A walk-through of a nanobody designed against a PAS domain-containing protein from Allisonella

The target here is a PAS domain-containing protein from the bacterium Allisonella, and the sequence below may be only one domain of it. PAS domains are widespread sensory modules in bacterial proteins.

Target sequence: MPAALVICEANYQGRILFANQDAEQLYGCKDTSSPWMGKRWVDMIAPEEIPRVLAAIKTYRNRHGTKDMNGEYPGPRRPISLHLIKADGSRRKVNTLGRIVYNQHYGKIMFVLMFES

The binder is a nanobody, a single antibody domain that reaches its target mainly through three loops, CDR1, CDR2 and CDR3. Its residues are numbered sequentially along the chain shown, not by an antibody scheme.

Starting nanobody: QVQLVESGGGVVQAGGSLRLSCAASGSISNIVRIAWYRQAPGNVRRLVAAILIGLGELNYEDSVRGRFTISRDNAENTVSLQMNSLKPEDTAIYYCNVELANPRRFTLIESWGQGTQVTVSS

In silico complex, binder last:
Amino acid sequence: MPAALVICEANYQGRILFANQDAEQLYGCKDTSSPWMGKRWVDMIAPEEIPRVLAAIKTYRNRHGTKDMNGEYPGPRRPISLHLIKADGSRRKVNTLGRIVYNQHYGKIMFVLMFES
Amino acid sequence: QVQLVESGGGVVQAGGSLRLSCAASGSISNIVRIAWYRQAPGNVRRLVAAILIGLGELNYEDSVRGRFTISRDNAENTVSLQMNSLKPEDTAIYYCNVELANPRRFTLIESWGQGTQVTVSS
């Protein structure tokens, strides 16, 4: 099952480092340059939802991004529902599942899977 | 998973130019980063240049900045390294490297090319 993937720096003002084609389709970009260029992850979601999303990921942000004793990367165990702000300004409801992972080139990054219900 | 084929290496006089190419095939949709590394005899493999696919951000080793240019051709799924003003110190095996999100979605894995020799004579 294809899934929309976004990778961003694991911090409050984290830049979006990568978005695959499925994620670009959720954003509503048809065939132009990457719609994620220069954006932070907080810029891509409904502003009134940012405090809730930050609260949900706050406890994981300062971890090392390595697996715990149960083999799990840091992150919420259940999907977080939120609204993306699409390229045309309209909103799209998605579920997200994020995990913090250490990468040797970029430090702590967050993998975010997005899917519609 | 991903197959990488490098080309463009060879022997060149100091001050000359070469263009290396890396063609990627297979499951390429989740390539996050493409890079060139090099390994001189008796030394460890070192980063030369990298491109972060999503942002297009470029990183260069200080010694090649201004002389080498990494670029991507999305239509051909190739990444090139244009090497100008070559010096004998650039002599090395050059490797193409990709990082991809693996099928399990929460890790990056690396894939490496076979390497191509670049020799710069004085």

In the starting model, all three loops touched the target. From CDR1, N30 hydrogen-bonded to the target's N20, V32 packed on the target's F18, and R33 lay against the target's H105. From CDR2, L52 packed on the target's Y106, L55 covered the target's I16 and L17, and E57 formed a salt bridge with the target's R15. CDR3 supplied the rest: E99 hydrogen-bonded to H105, F106 sat among the target's Y73, R99, F111 and L113, and L108 packed on the target's N103 and F111. The surface being gripped was therefore mostly greasy and aromatic, with charged and polar residues mixed in.

None of this has been checked at the bench; the structures and the outcomes alike are model predictions. Each variant below was built from the best design at that point, called the incumbent, and replaced it only if it was predicted to bind better.

The first variant carried E to Y at position 57, in CDR2. With this substitution, the complex was predicted to be less stable than the incumbent, so the starting design stayed. E57 had paired its negative charge with the target's R15, whereas Y57 made no steady contact with the target at all. L108 also lost its packing on the target's N103. A likely reason is that tyrosine has no negative charge to offer an arginine.

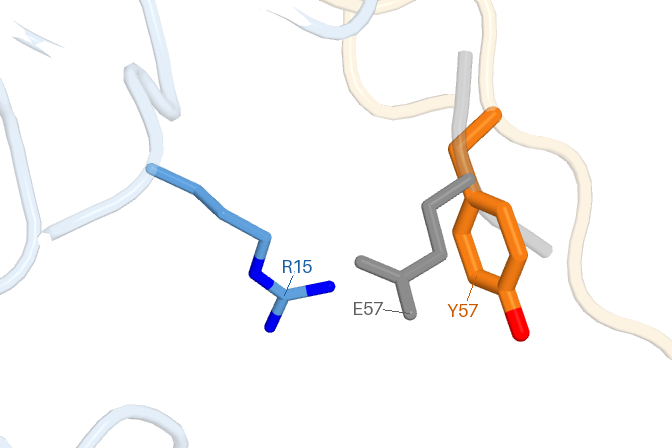
Close-up of E57Y near the target's R15, with the old side chain in gray, the new one in orange and the target's residues in blue. Each close-up shows one of several predicted models, with close polar atoms joined by dashes; a bond that most other predictions lack is treated as absent in the text.

The next variant combined E to D at position 57 with two CDR3 substitutions, F to R at position 106 and L to I at position 108. Set against the incumbent, its predicted binding was inferior by a wide margin, and it was dropped. The model did not settle on a trustworthy placement, so no new contacts can be read. Before the change, F106 lay among Y73, R99, F111 and L113 of the target. Arginine there would bring a positive charge close to greasy side chains and to another arginine, which may have hurt, but the three substitutions were never separated.

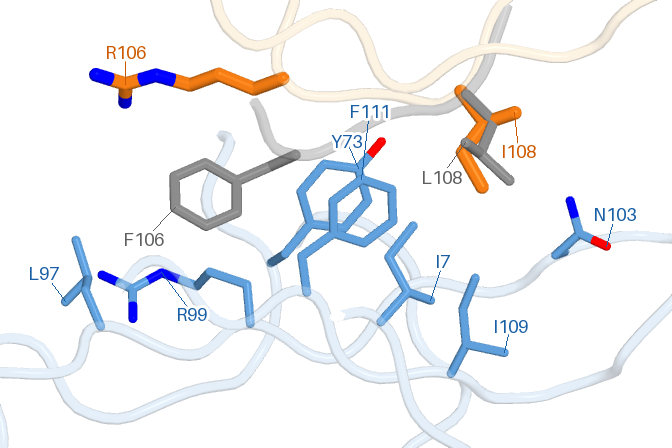
Close-up of F106R and L108I, with the variant laid onto the earlier design's pose, near the target's Y73, R99, N103 and F111.

Let's talk about L to P at position 108, made alone in CDR3. It was predicted to hurt binding badly, and the incumbent stood. L108 had packed on the target's N103 and F111. With proline, the modelled complex was too uncertain to show what replaced those contacts. Proline is smaller than leucine and restricts the backbone, so it may have disturbed both the contact and the loop carrying it.

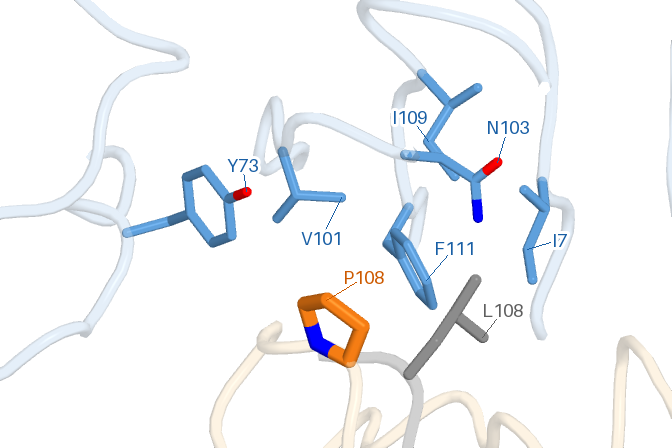
Close-up of L108P near the target's N103, I109 and F111.

Another variant brought together N to F at position 30 and R to V at position 33, both in CDR1, and G to D at position 54 in CDR2. Its predicted affinity turned out far lower, and the incumbent was kept. N30 had held a hydrogen bond to the target's N20 and R33 had packed on H105, while G54 had only brushed the target's L17, F18 and S34. The new arrangement could not be modelled reliably. Phenylalanine and valine cannot replace the polar side chains they displaced, which may be part of the problem, but the blame cannot be divided.

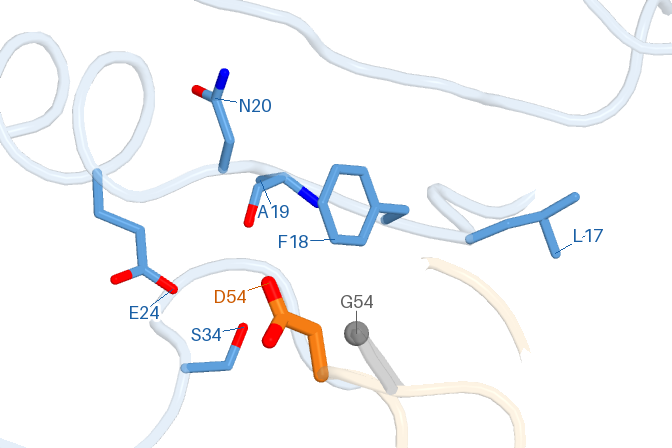
Close-up of G54D, with the variant laid onto the earlier design's pose, near the target's L17, F18, A19 and S34.

Then came I to Y at position 31 in CDR1, L to Y at position 55 in CDR2 and L to N at position 108 in CDR3, all in one variant. Together they appeared to compromise predicted binding severely, and they were not carried forward. I31 had made only slight contact with the target's F18, but L55 had packed on I16 and L17, and L108 on N103 and F111. Again the model gave no dependable view of the new contacts. Asparagine is a poor stand-in for a greasy leucine beside F111, a plausible contributor, though this variant cannot isolate it.

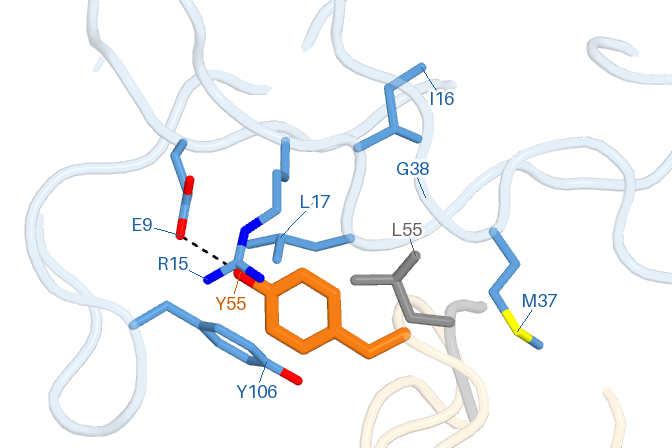
Close-up of L55Y near the target's R15, I16, L17 and Y106.

The following variant paired I to N at position 53 in CDR2 with E to M at position 99 and F to Y at position 106 in CDR3. After these substitutions, the predicted affinity was lower, and the incumbent remained. Here the binder settled in a shifted position. N53 made a marginal contact with the target's I7, M99 packed on the target's R99 and F111 instead of hydrogen-bonding to H105, and Y106 left its old neighbors for the target's F115. N30 lost its hydrogen bond to N20. The shift suggests that the original CDR3 contacts helped to fix the binding position, but not which substitution caused the move.

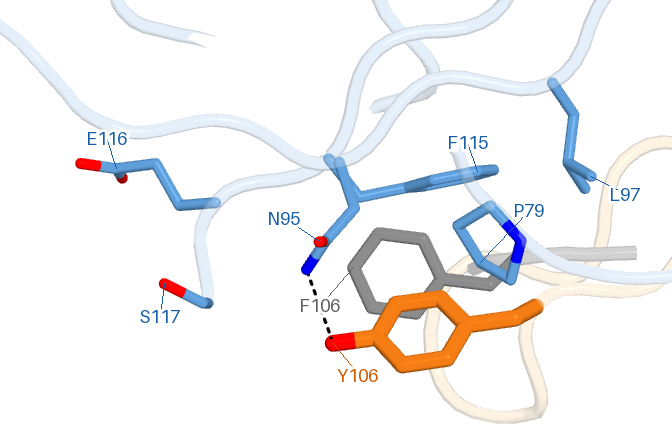
Close-up of F106Y, with the old binder laid onto the new pose, near the target's P79, L97 and F115.

E to I at position 99 was then tried by itself. Carrying it, the complex was predicted to be less stable than the incumbent, which kept its place. I99 still touched the target's H105, but by packing rather than through the hydrogen bond E99 had made. E110, also in CDR3, came to pack on H105 as well. That evidently did not make up the difference, perhaps because isoleucine's side chain cannot hydrogen-bond.

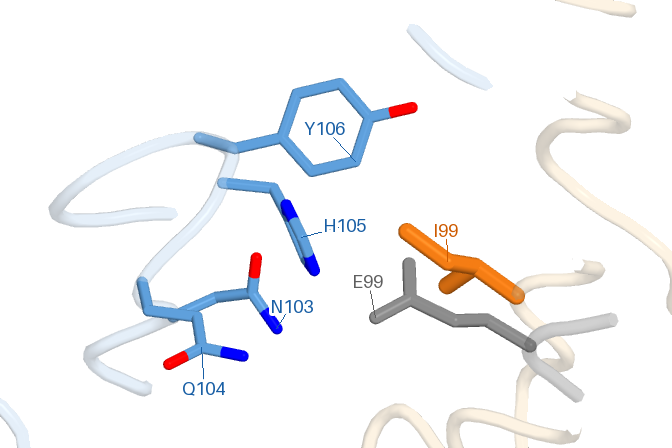
Close-up of E99I near the target's N103, Q104, H105 and Y106.

Position 54 came up again, this time alone, as G to Q. Compared with the incumbent, this variant's predicted binding was superior, and it became the new incumbent. Where G54 had only grazed the target, Q54 packed on F18, A19 and W36, and its side chain hydrogen-bonded to the backbone of A19. A101 in CDR3 also gained packing on F18. There were costs: N30 lost its hydrogen bond to N20, and L108 its packing on N103. The likely gain is that glutamine is long enough to reach the surface and polar enough to bond there.

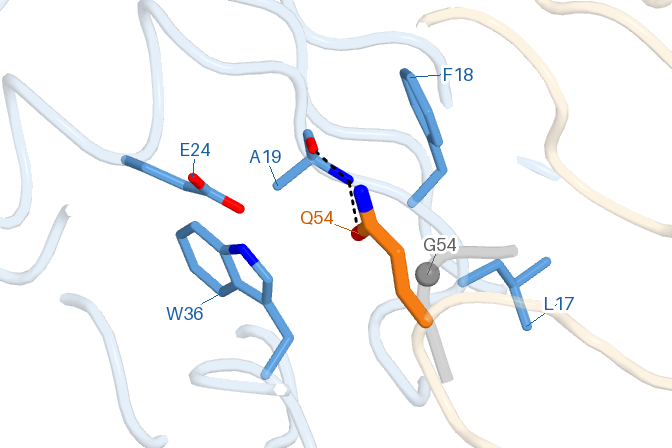
Close-up of G54Q near the target's L17, F18, A19 and W36.

Let's turn to a variant with S to D at position 29 in CDR1, L to Y at position 52 in CDR2 and F to G at position 106 in CDR3. It was predicted to hurt binding greatly, so the Q54 design stayed. S29 had only a slight contact with the target's F18, L52 packed on Y106, and F106 filled the space among Y73, R99, F111 and L113. The modelled placement was too unsure to read. Glycine has no side chain with which to fill that space, a probable weakness, though the other two changes may have contributed.

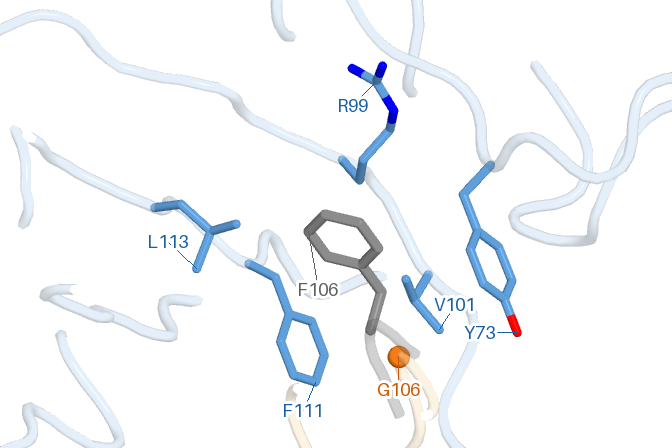
Close-up of F106G, with the variant laid onto the earlier design's pose, near the target's Y73, R99, F111 and L113.

A gentler change at the same CDR3 position, F to I at position 106, was tested without companions. Predicted affinity turned out lower, and the incumbent held. I106 still packed on the target's R99, F111 and L113 but no longer on Y73, while E99 moved its hydrogen bond from H105 to N103. Isoleucine is greasy but smaller than phenylalanine and not aromatic, which may explain the loss of contact with the tyrosine.

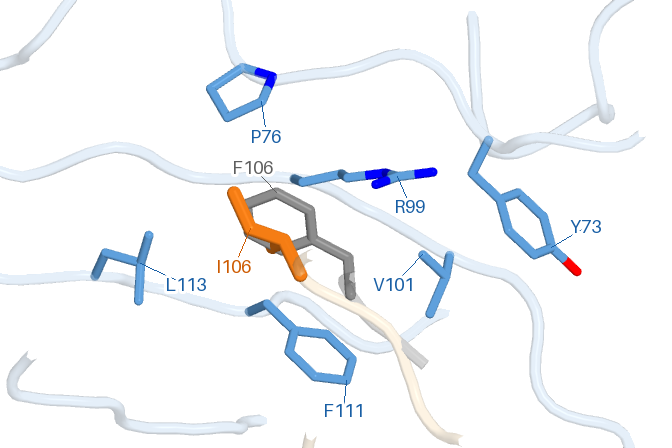
Close-up of F106I near the target's Y73, R99, F111 and L113.

Three CDR3 substitutions followed in one variant: A to P at position 101, P to I at position 103 and T to E at position 107. Together they appeared to boost predicted binding, and this variant became the incumbent. P101 packed on the target's L5 as well as F18, and I103 kept L5 while adding L113. T107 had made only marginal contact with Y73 and F111, whereas E107 formed a salt bridge with the target's K67 and both packed on and hydrogen-bonded to Y73. The opposite charges of E107 and K67 offer one sensible reason, but the improvement belongs to the set.

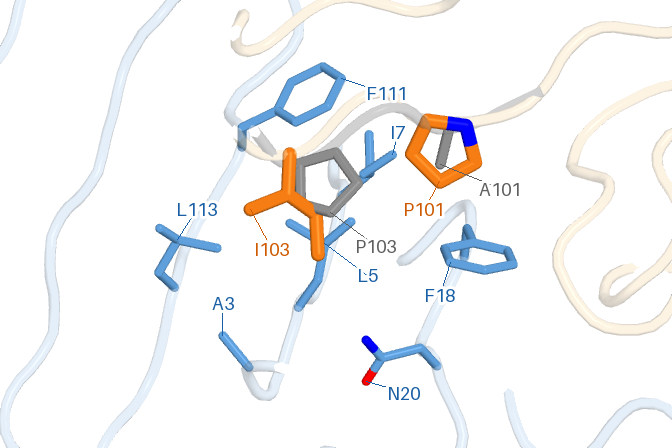
Close-up of A101P and P103I near the target's L5, I7, F18 and L113.

Next, L to F at position 52 in CDR2. After it, the predicted affinity was lower, and the incumbent was retained. L52 had packed on the target's Y106, and F52 did the same, so the contacts do not explain the result. The bulkier ring may simply fit less well there, but nothing in the model shows this directly.

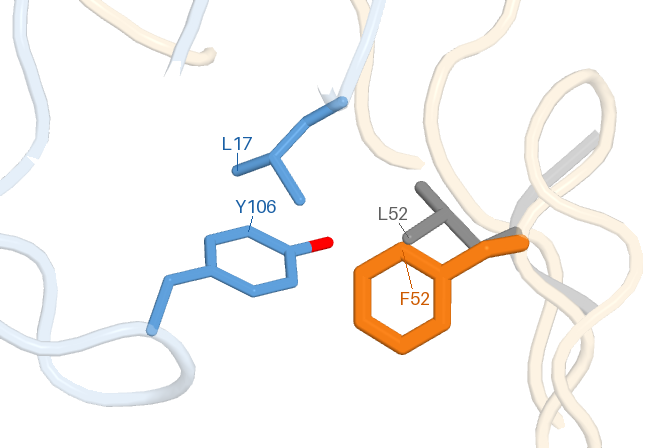
Close-up of L52F near the target's L17 and Y106.

In CDR1, R to M at position 33 was made alone. Carrying it, the complex was predicted to be far less stable than the incumbent, and it was set aside. R33 had hydrogen-bonded to the target's H105 and packed on both H105 and Y106; M33 kept only the packing on H105. Changes spread further: F106 lost Y73, and E107 lost both its salt bridge with K67 and its hydrogen bond to Y73. Y37 gained a hydrogen bond to the target's Q104. Methionine has neither arginine's charge nor its hydrogen-bonding ability, the simplest likely cause.

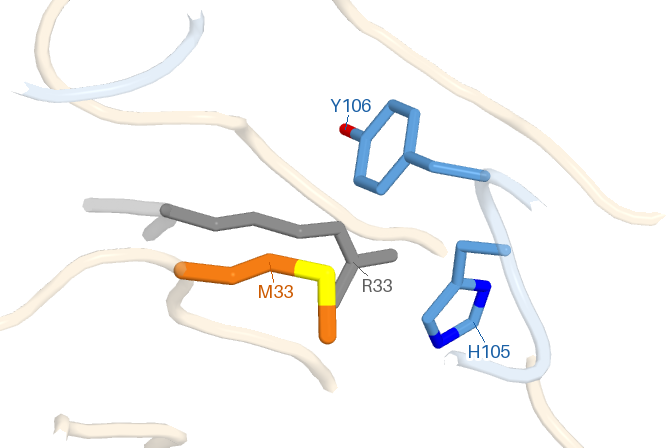
Close-up of R33M near the target's H105 and Y106.

Another variant joined R to Q at position 33 in CDR1 with P to S at position 101 and F to I at position 106 in CDR3. Against the incumbent, its predicted binding was found to be far inferior, and nothing was carried forward. It disturbed three established contacts: R33 with H105 and Y106, P101 with L5 and F18, and F106 with its cluster of four. The model gave no reliable replacement for any of them. F106I had already looked unfavorable alone in an earlier background, so it may have contributed, but the shares of the other two are unknown.

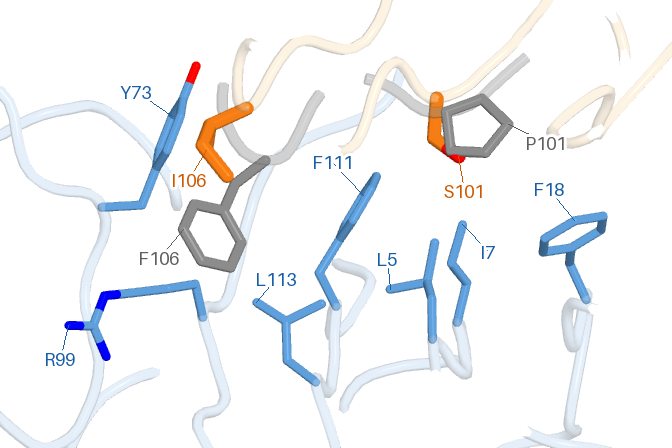
Close-up of F106I and P101S, with the variant laid onto the earlier design's pose, near the target's L5, F18, Y73 and F111.

Let's look at R to S at position 105 in CDR3. It was predicted to leave binding about the same, so the incumbent did not change. R105 had made only a faint contact with the target's Y73, and S105 did likewise. With so little contact to lose, replacing a large charged side chain with a small polar one probably mattered little.

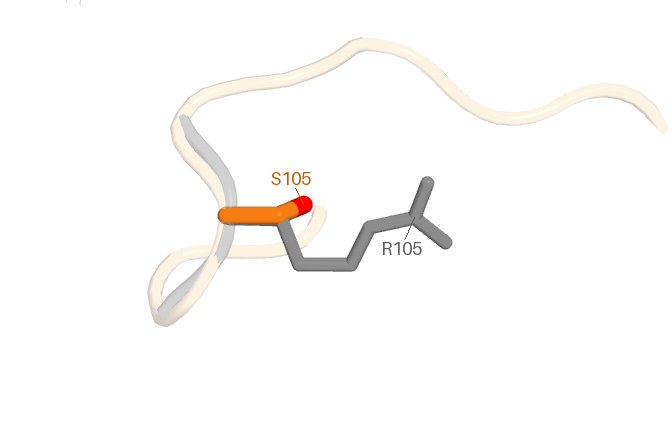
Close-up of R105S, where no target residue is close enough to be drawn.

At position 101 in CDR3, P to L was tested singly. Predicted affinity turned out far lower, and the incumbent kept its proline. Oddly, L101 still packed on the target's L5 and F18 and even added F111. E107 lost its hydrogen bond to Y73, but that alone hardly accounts for so large a drop. Leucine is more flexible than proline, so a less well-held loop is possible, though the contacts do not prove it.

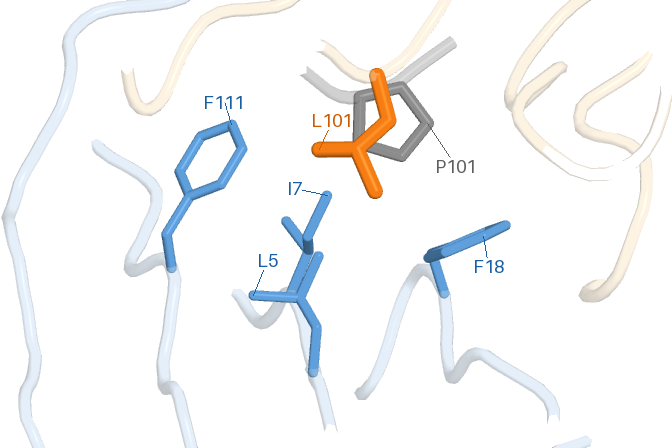
Close-up of P101L near the target's L5, I7, F18 and F111.

A nearby CDR3 residue was changed from I to R at position 103. The substitution appeared to compromise predicted binding severely, and it was rejected. I103 had packed on the target's L5 and L113, both greasy. The variant's placement was too uncertain to show where R103 went, but a charged arginine is a poor chemical match for those two leucines.

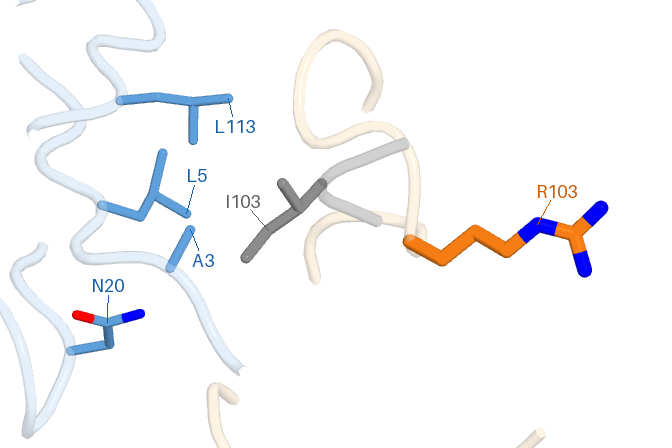
Close-up of I103R, with the variant laid onto the earlier design's pose, near the target's A3, L5 and L113.

In CDR1, V to F at position 32 was introduced alone. After it, the predicted affinity was higher, and the variant became the incumbent. V32 had packed only on the target's F18; F32 reached I7, L17, F18 and Y106. Neighboring contacts grew too, with L52 adding L17, P101 adding I7 and I103 adding A3. The larger aromatic ring probably covers more of this greasy patch.

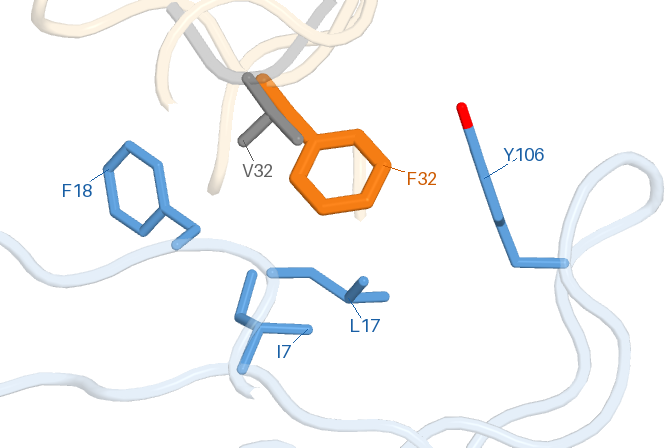
Close-up of V32F near the target's I7, L17, F18 and Y106.

That variant was the best design overall, predicted to bind far better than the starting nanobody. It carries V32F, G54Q, A101P, P103I and T107E.

Final nanobody: QVQLVESGGGVVQAGGSLRLSCAASGSISNIFRIAWYRQAPGNVRRLVAAILIQLGELNYEDSVRGRFTISRDNAENTVSLQMNSLKPEDTAIYYCNVELPNIRRFELIESWGQGTQVTVSS

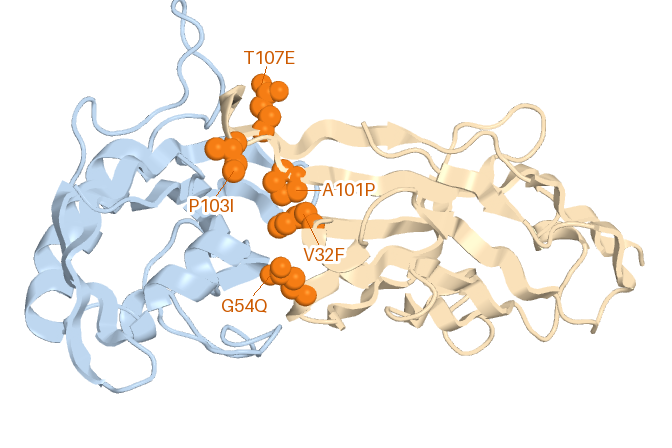
The whole final complex, with the target in pale blue, the binder in pale orange and the side chains that differ from the start as orange spheres.

What does this target want from a binder? The predictions favor greasy side chains of the right shape over its hydrophobic surface. At position 32, phenylalanine looked better than valine, spreading over I7, L17, F18 and Y106. At position 106, phenylalanine was favored: isoleucine alone was worse, and arginine, tyrosine and glycine appeared only in losing combinations. Leucine suited position 108, where proline alone was very damaging, and position 52, where even phenylalanine was worse. Leucine at position 55 also packs on the target, but its only replacement, tyrosine, came with other changes. At position 103, isoleucine looked far better than arginine, and at position 101, proline far better than leucine, although both favored residues arrived as part of a set.

Polar and charged side chains earn their place where they have a partner. The predictions favor arginine at position 33, facing H105, and glutamate at position 57, paired with R15. They also favor glutamate over isoleucine at position 99, which hydrogen-bonds to N103 in the final model. Glutamine at position 54 gains from reaching F18 and the backbone of A19. Glutamate at position 107 makes convincing modelled contacts with K67 and Y73, but its own share of the benefit was never isolated.

The things to avoid, on these predictions, are a charge against the leucines near position 103, the loss of the aromatic ring at position 106, and the removal of R33 or E57 from their partners. Position 105 seems tolerant, at least of serine. Extra contact is no guarantee either: leucine at position 101 touched more of the target and was still predicted to bind far less well.